Q: Which surface of the target does the binder cover?

A: A patch of strands, loops and a short helix on ribonuclease P protein component 1 from Thermoprotei. The binder lays its first two helices against it. All structures and binding outcomes here are computed, not measured.

Q: The target sequence is: MRYSRRNLKCHELVGLEVTVLDHSSKSFAGIYGRVVWETKNMLIIEREGREVMVPKLYGRFSFKLPSGDTVVIEGREVLGRPEERPRMCR

The starting binder is: DEKAEKIVIKLIALMQEALERIREKGNKKKAKEVKKLQRELVSVFDKIDDGDESYKEDLEKVVKKIESMKDPGVDIKEVKKVVQ

Here is the predicted structure of the unmutated complex.
Amino acid sequence: MRYSRRNLKCHELVGLEVTVLDHSSKSFAGIYGRVVWETKNMLIIEREGREVMVPKLYGRFSFKLPSGDTVVIEGREVLGRPEERPRMCR
Amino acid sequence: DEKAEKIVIKLIALMQEALERIREKGNKKKAKEVKKLQRELVSVFDKIDDGDESYKEDLEKVVKKIESMKDPGVDIKEVKKVVQ
């Protein structure tokens, strides 16, 4: 299944470039890197050779798709374990 | 509970700031200690989301560990303010 704005929540996010556009805790805003892991509630973003844990909830994220397009999505839309979330899609 | 989630998110953010300061000073042992506390906070957050009320006891324990830690890389007053 190709990545798109409509189906991003159906894909594992590991490997995508991400920017934290906004968050309830402002120290997370502006973080840019690559998703190296995710849990139900967290994105683990690698930046400058280090991993940062960023909660999905109350965050707004920009993901760069393999196509080169970017998608802005609220973190609540990608809650859930990556092995569970995709199976709820076609 | 949205209030509890935001408290724990702020604590996770404070621990991330602490890690950055500690790593700049090169104290790898302290960095591992603070990272462990951050992971415990993530577990607390997962319990809140799961509706597991035992999170309250776990949160209290983690906060006490942070408040008692020597050179935690964060101002303890900020930690206390977050958990009020």

Each variant is made from the incumbent, the best design so far. Binder Glu20, in helix 1, has no stable target contact. What does Glu20Asp do to binding?

A: It leaves predicted binding about the same. Asp20 forms a salt bridge with target Arg47, but water may compete for the pair, leaving little net gain.

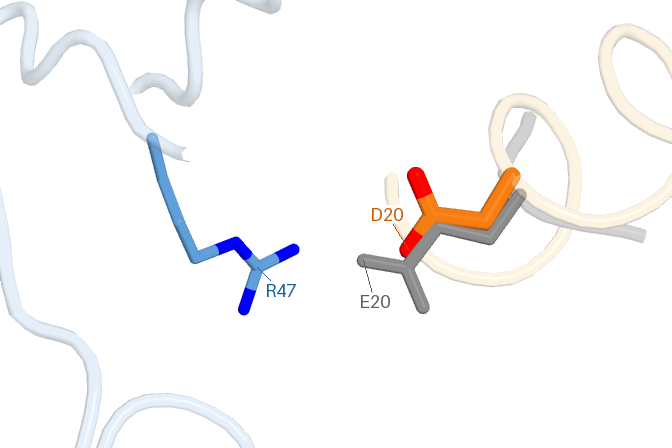
Glu20Asp beside target Arg47, with the old side chain gray, the new one orange and target residues blue. Dashes in these pictures mark polar contacts in a single prediction; the text goes by what most predictions agree on, which may be fewer bonds.

Q: In helix 1, Glu2 rests against target Tyr58, and Ile12 grazes target Phe28, Met42 and Met53. How would you classify binding with Glu2Val plus Ile12Phe?

A: Decreased, in the prediction. Phe12 meets target Met42, while Val2 only brushes Tyr58. Either substitution could be responsible.

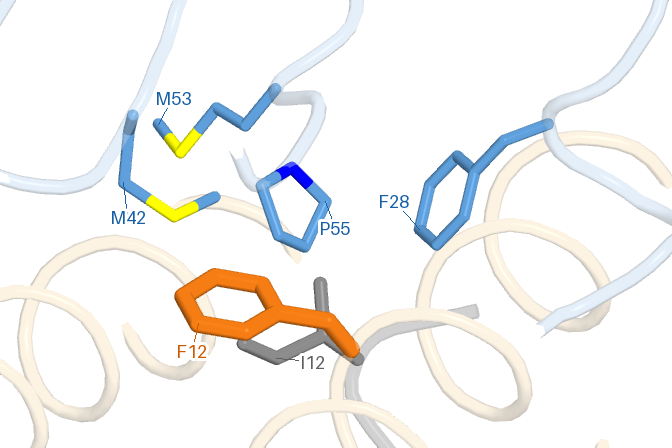
Ile12Phe among target Phe28, Met42, Met53 and Pro55.

Q: Binder Lys6, in helix 1, also lies against target Tyr58. Does Lys6Glu damage the interface?

A: Yes, binding likely suffers. Glu6 makes no lasting target contact, and another negative charge near the binder's Glu2 and Glu5 may be unwelcome.

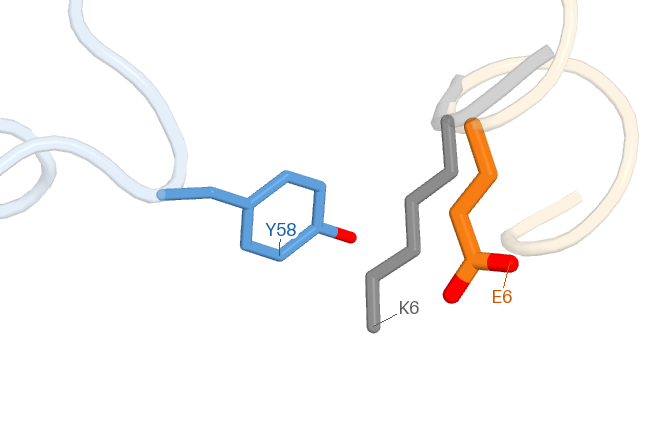
Lys6Glu near target Tyr58.

Q: Returning to Glu2 and its contact with target Tyr58, is Glu2Phe a downgrade?

A: Yes, a predicted downgrade. Phe2 still touches the ring, so contacts don't explain it. Perhaps this end of the helix prefers a polar residue, which would fit the valine variant too.

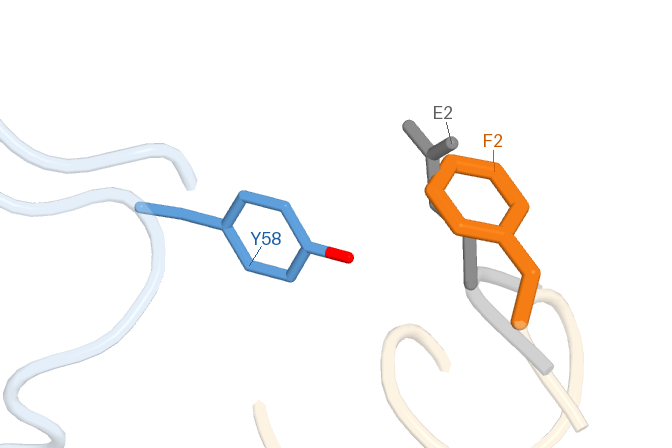
Glu2Phe beside target Tyr58.

Q: Glu5, in helix 1, hydrogen-bonds to target Tyr58. Explain the effect of Glu5Lys.

A: Modelled binding hardly changes. Lys5 just brushes target Leu57, but binder Glu2 picks up a hydrogen bond to Tyr58, possibly compensating.

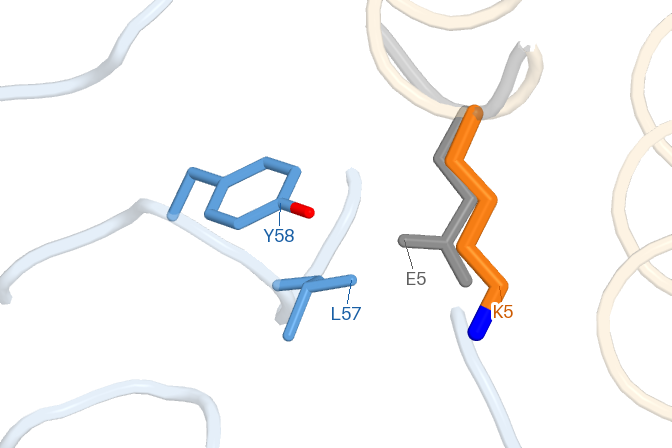
Glu5Lys near target Leu57 and Tyr58.

Q: Ile9, in helix 1, nestles against target His23, Pro55 and Tyr58, while Val42, in helix 2, meets target Met42. Is binding increased, decreased or unchanged with Ile9Gln plus Val42Tyr?

A: The prediction is a decrease, and the binder adopts a different pose. Gln9 has no stable partner, while Tyr42 contacts target Ile44 and Met53 and hydrogen-bonds to Glu51. Lost hydrophobic packing, added bulk or both could drive the shift.

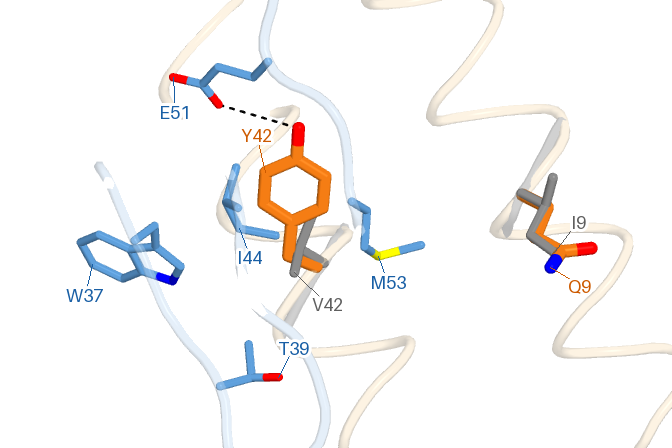
Val42Tyr and Ile9Gln with target Trp37, Thr39, Ile44, Glu51 and Met53, the old binder overlaid on the new pose.

Q: Binder Arg23, in helix 1, leans on target Arg50, bringing like charges together. Does Arg23Asn harm the interface?

A: No, binding likely holds. Asn23 keeps the contact without the charge. Since nothing is clearly gained, the repulsion was probably minor.

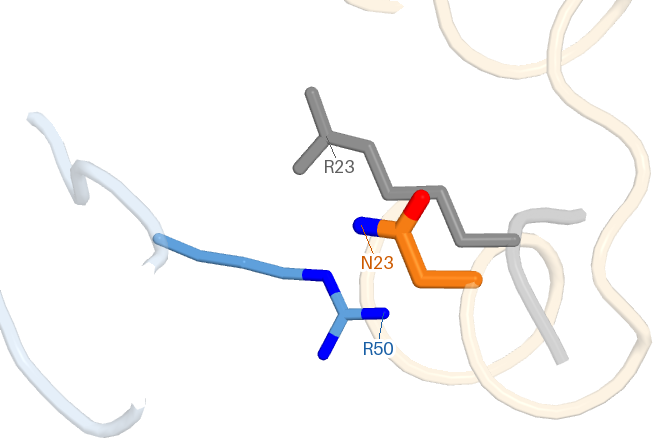
Arg23Asn beside target Arg50.

Q: Gln38, in helix 2, grazes target Met53. Should Gln38Met count as a downgrade?

A: No, the model makes it a lateral move. Met38 finds no regular partner, so its hydrophobic side chain seems to go unused. Elsewhere, binder Gln16 gains a hydrogen bond to the backbone of target Met53.

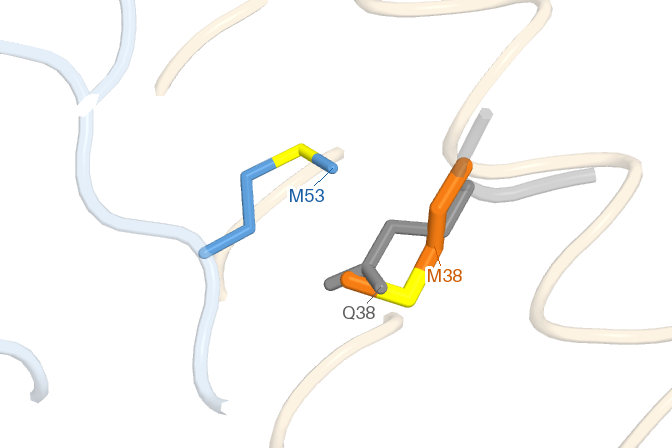
Gln38Met near target Met53.

Q: Lys6 contacts target Tyr58, and Arg23 contacts target Arg50. What do Lys6Arg and Arg23Lys do together?

A: They leave expected binding essentially as it is, so the starting design remains the incumbent. Arg6, long and positive like lysine, still lies against Tyr58. Lys23 loses touch with Arg50, again suggesting that this contact matters little.

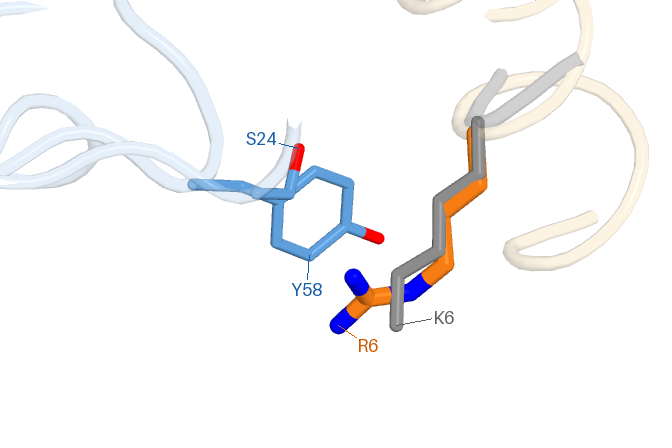
Lys6Arg near target Ser24 and Tyr58.

Q: Take Ile9 alone, against target His23, Pro55 and Tyr58. How would you classify Ile9Ser?

A: As a large decrease in predicted binding. Ser9 hydrogen-bonds to target Ser25 but gives up that packing. A small polar group apparently cannot replace isoleucine's hydrophobic bulk, and the glutamine variant also points to a need for nonpolar contact here.

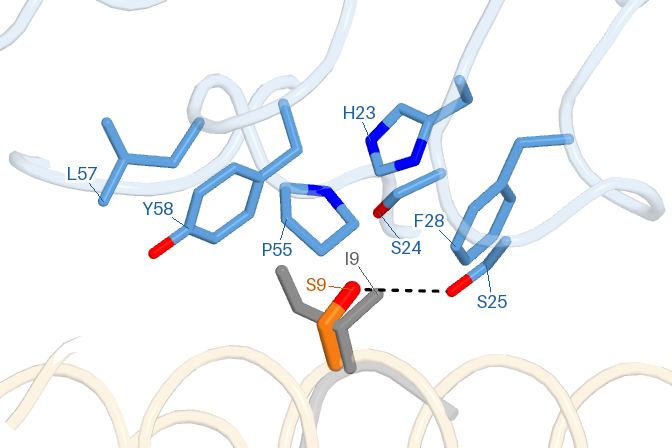
Ile9Ser among target His23, Ser24, Ser25, Phe28, Pro55, Leu57 and Tyr58.

Q: Phe45, in helix 2, covers target Asn41, Met42 and Leu57. Does Phe45Thr damage the interface?

A: Yes, binding likely suffers badly. Thr45 only skims Asn41, and the hydrogen bonds from binder Glu5 to target Tyr58 and binder Asp46 to target Asn41 disappear. Binder Glu5, Ile9 and Ile12 find new contacts with target Asn41, Leu57 and Met42, respectively, but these seem a poor replacement for the ring.

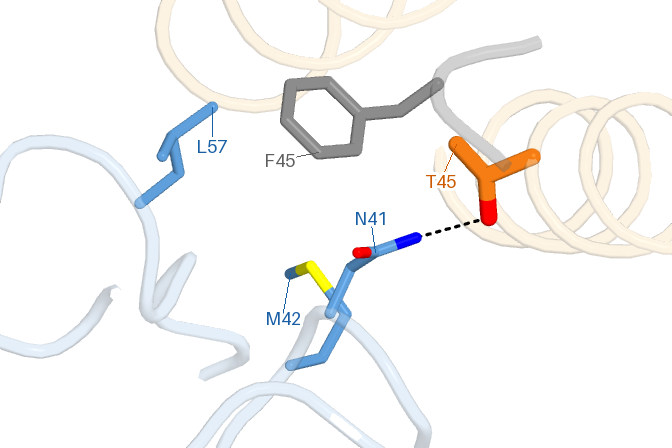
Phe45Thr with target Asn41, Met42 and Leu57.

Q: Next to that same Phe45, binder Asp46 hydrogen-bonds to target Asn41. Is Phe45Tyr plus Asp46Glu a downgrade?

A: Yes, as computed. Glu46 keeps the hydrogen bond and rests against Asn41, while Tyr45 retains target Asn41 and Met42 but loses Leu57. The hydroxyl may suit that nonpolar spot poorly, though the substitutions can't be judged separately.

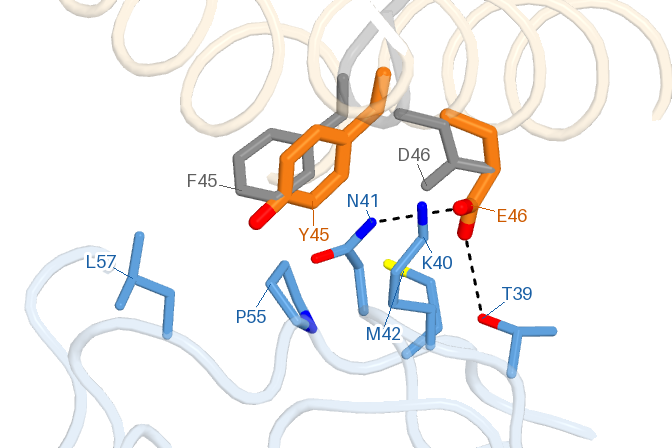
Phe45Tyr and Asp46Glu with target Thr39, Lys40, Asn41, Met42, Pro55 and Leu57.

Q: Gln16, in helix 1, sits against target Val52. Explain what Gln16Ile does.

A: It sharply impairs predicted binding. The model cannot place this variant with confidence, so its contacts are unknown. A branched, nonpolar side chain may fit badly beside a strand whose backbone offers hydrogen bonds, but that is conjecture.

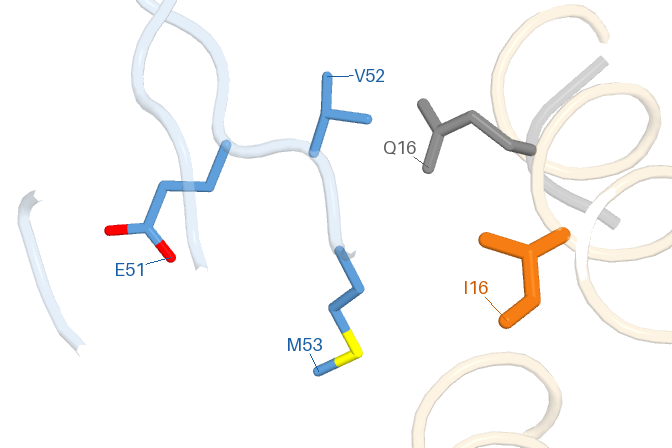
Gln16Ile with target Glu51, Val52 and Met53, the variant overlaid on the earlier design's pose.

Q: Ala13, in helix 1, touches target Phe28. How would you classify binding with Ala13Gly?

A: Increased, by prediction, and this variant becomes the incumbent. The Gly13 backbone hydrogen-bonds to target Ser27, and binder Ile12 now settles against Phe28. Glycine usually costs helix stability, but removing the methyl may let the helix sit closer.

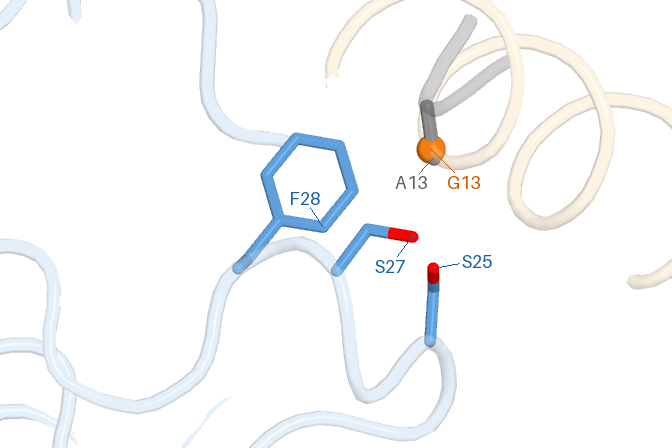
Ala13Gly near target Ser25, Ser27 and Phe28.

Q: Asp49, in helix 2, forms a salt bridge with target Lys40 and touches Asn41. Binder Tyr55, in helix 3, has no stable target contact. Do Asp49Met and Tyr55Trp together hurt the interface?

A: No, they likely benefit binding, and both join Gly13 in the new incumbent. Met49 gives up the salt bridge and lies against target Asn41 and Leu57, and binder Glu5 also reaches Leu57. Trp55 stays off the target. Better coverage of the leucine is a plausible reason, but an indirect effect of the tryptophan can't be excluded.

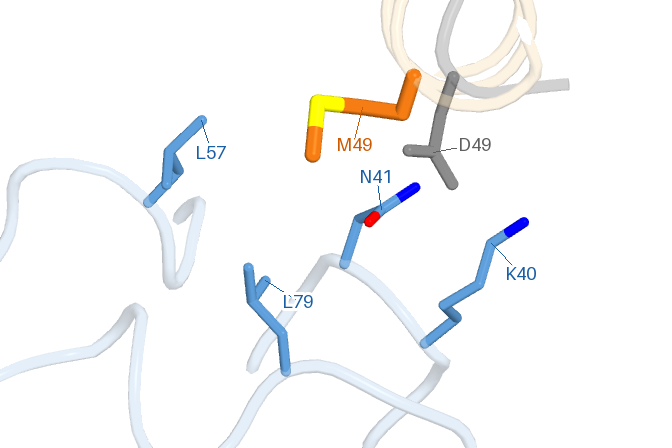
Asp49Met with target Lys40, Asn41, Leu57 and Leu79.

Q: In this incumbent, Glu17 of helix 1 rests on target Ser27 and hydrogen-bonds to it. Is Glu17Ala a downgrade?

A: No, it is predicted to be roughly level. Ala17 only grazes Ser27, while binder Gln16 gains contact with target Phe28. The side-chain hydrogen bond appears dispensable.

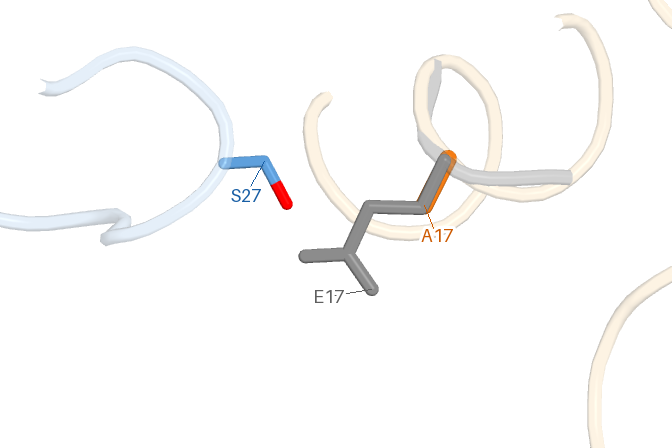
Glu17Ala beside target Ser27.

Q: In helix 2, Gln38 now lies against target Met53, and Arg39 brushes it. What do Gln38Phe and Arg39Trp do?

A: They impair modelled binding. Both rings contact Met53, and binder Phe45 and Met49 gain contacts with target Met42 and Leu79, respectively. These additions don't explain the decline, though adjacent bulky rings might be hard to accommodate.

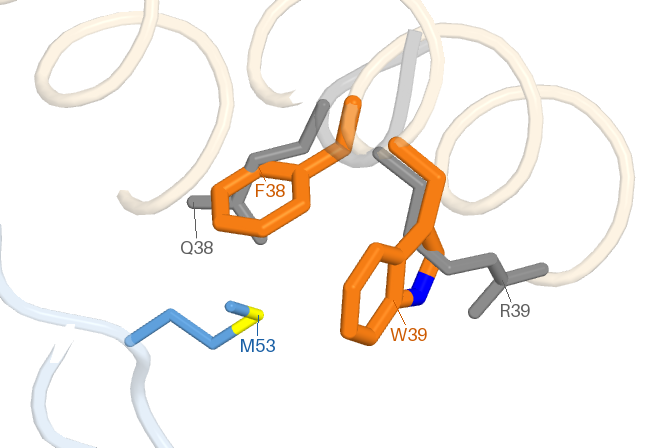
Gln38Phe and Arg39Trp beside target Met53.

Q: Lys6 still meets target Tyr58, and Glu17 bonds to target Ser27. How would you classify Lys6Ser plus Glu17Gln?

A: About unchanged in the prediction, so the incumbent stays. Gln17 keeps the hydrogen bond, Ser6 only skims Tyr58, and binder Phe45 adds contacts with target Met42 and Pro55. This suggests that Lys6Glu suffers more from its charge than from lost packing.

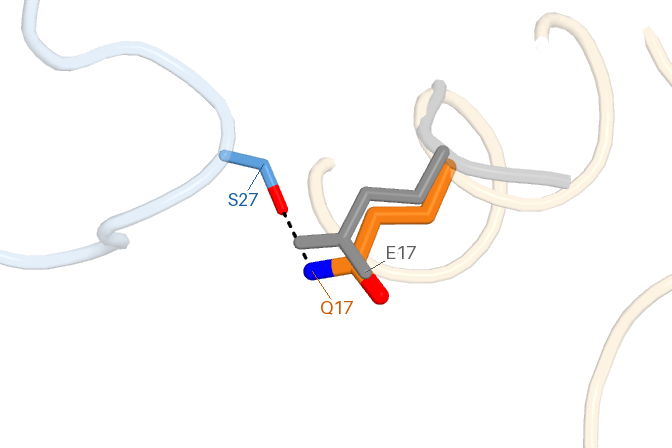
Glu17Gln beside target Ser27.

Q: Which design is best overall?

A: The one carrying Ala13Gly, Asp49Met and Tyr55Trp. It is predicted to bind far better than the starting design, with a confidently modelled interface.

Its sequence is: DEKAEKIVIKLIGLMQEALERIREKGNKKKAKEVKKLQRELVSVFDKIMDGDESWKEDLEKVVKKIESMKDPGVDIKEVKKVVQ

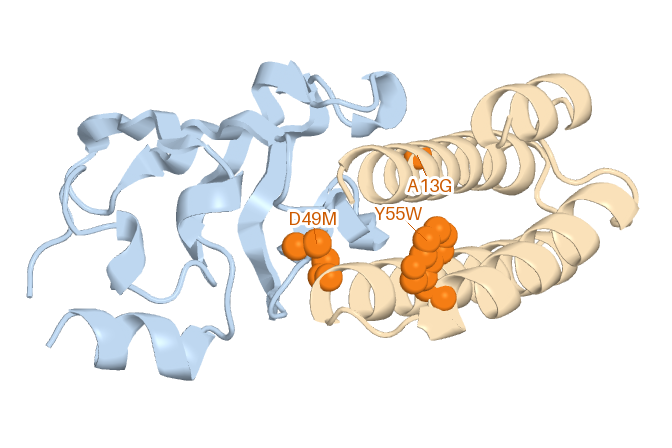
The final complex, with the target pale blue, the binder pale orange and side chains that differ from the start as orange spheres.

Q: What does this target want from a binder?

A: The predictions favor hydrophobic anchors: isoleucine at binder position 9 against target Pro55 and Tyr58, and phenylalanine at 45 against target Asn41 and Leu57. They also favor glycine at 13, close to target Ser27, and glutamine at 16, against target Val52. Methionine at 49 extends the packing onto target Leu57, though its support comes only in combination with Trp55.

Binder positions 5, 17, 20 and 23 tolerate the changes tried, and a new salt bridge or hydrogen bond guarantees no predicted gain. The results argue against small polar residues at 9 or 45, isoleucine at 16, glutamate at 6, hydrophobic residues at 2, and paired aromatics at 38 and 39.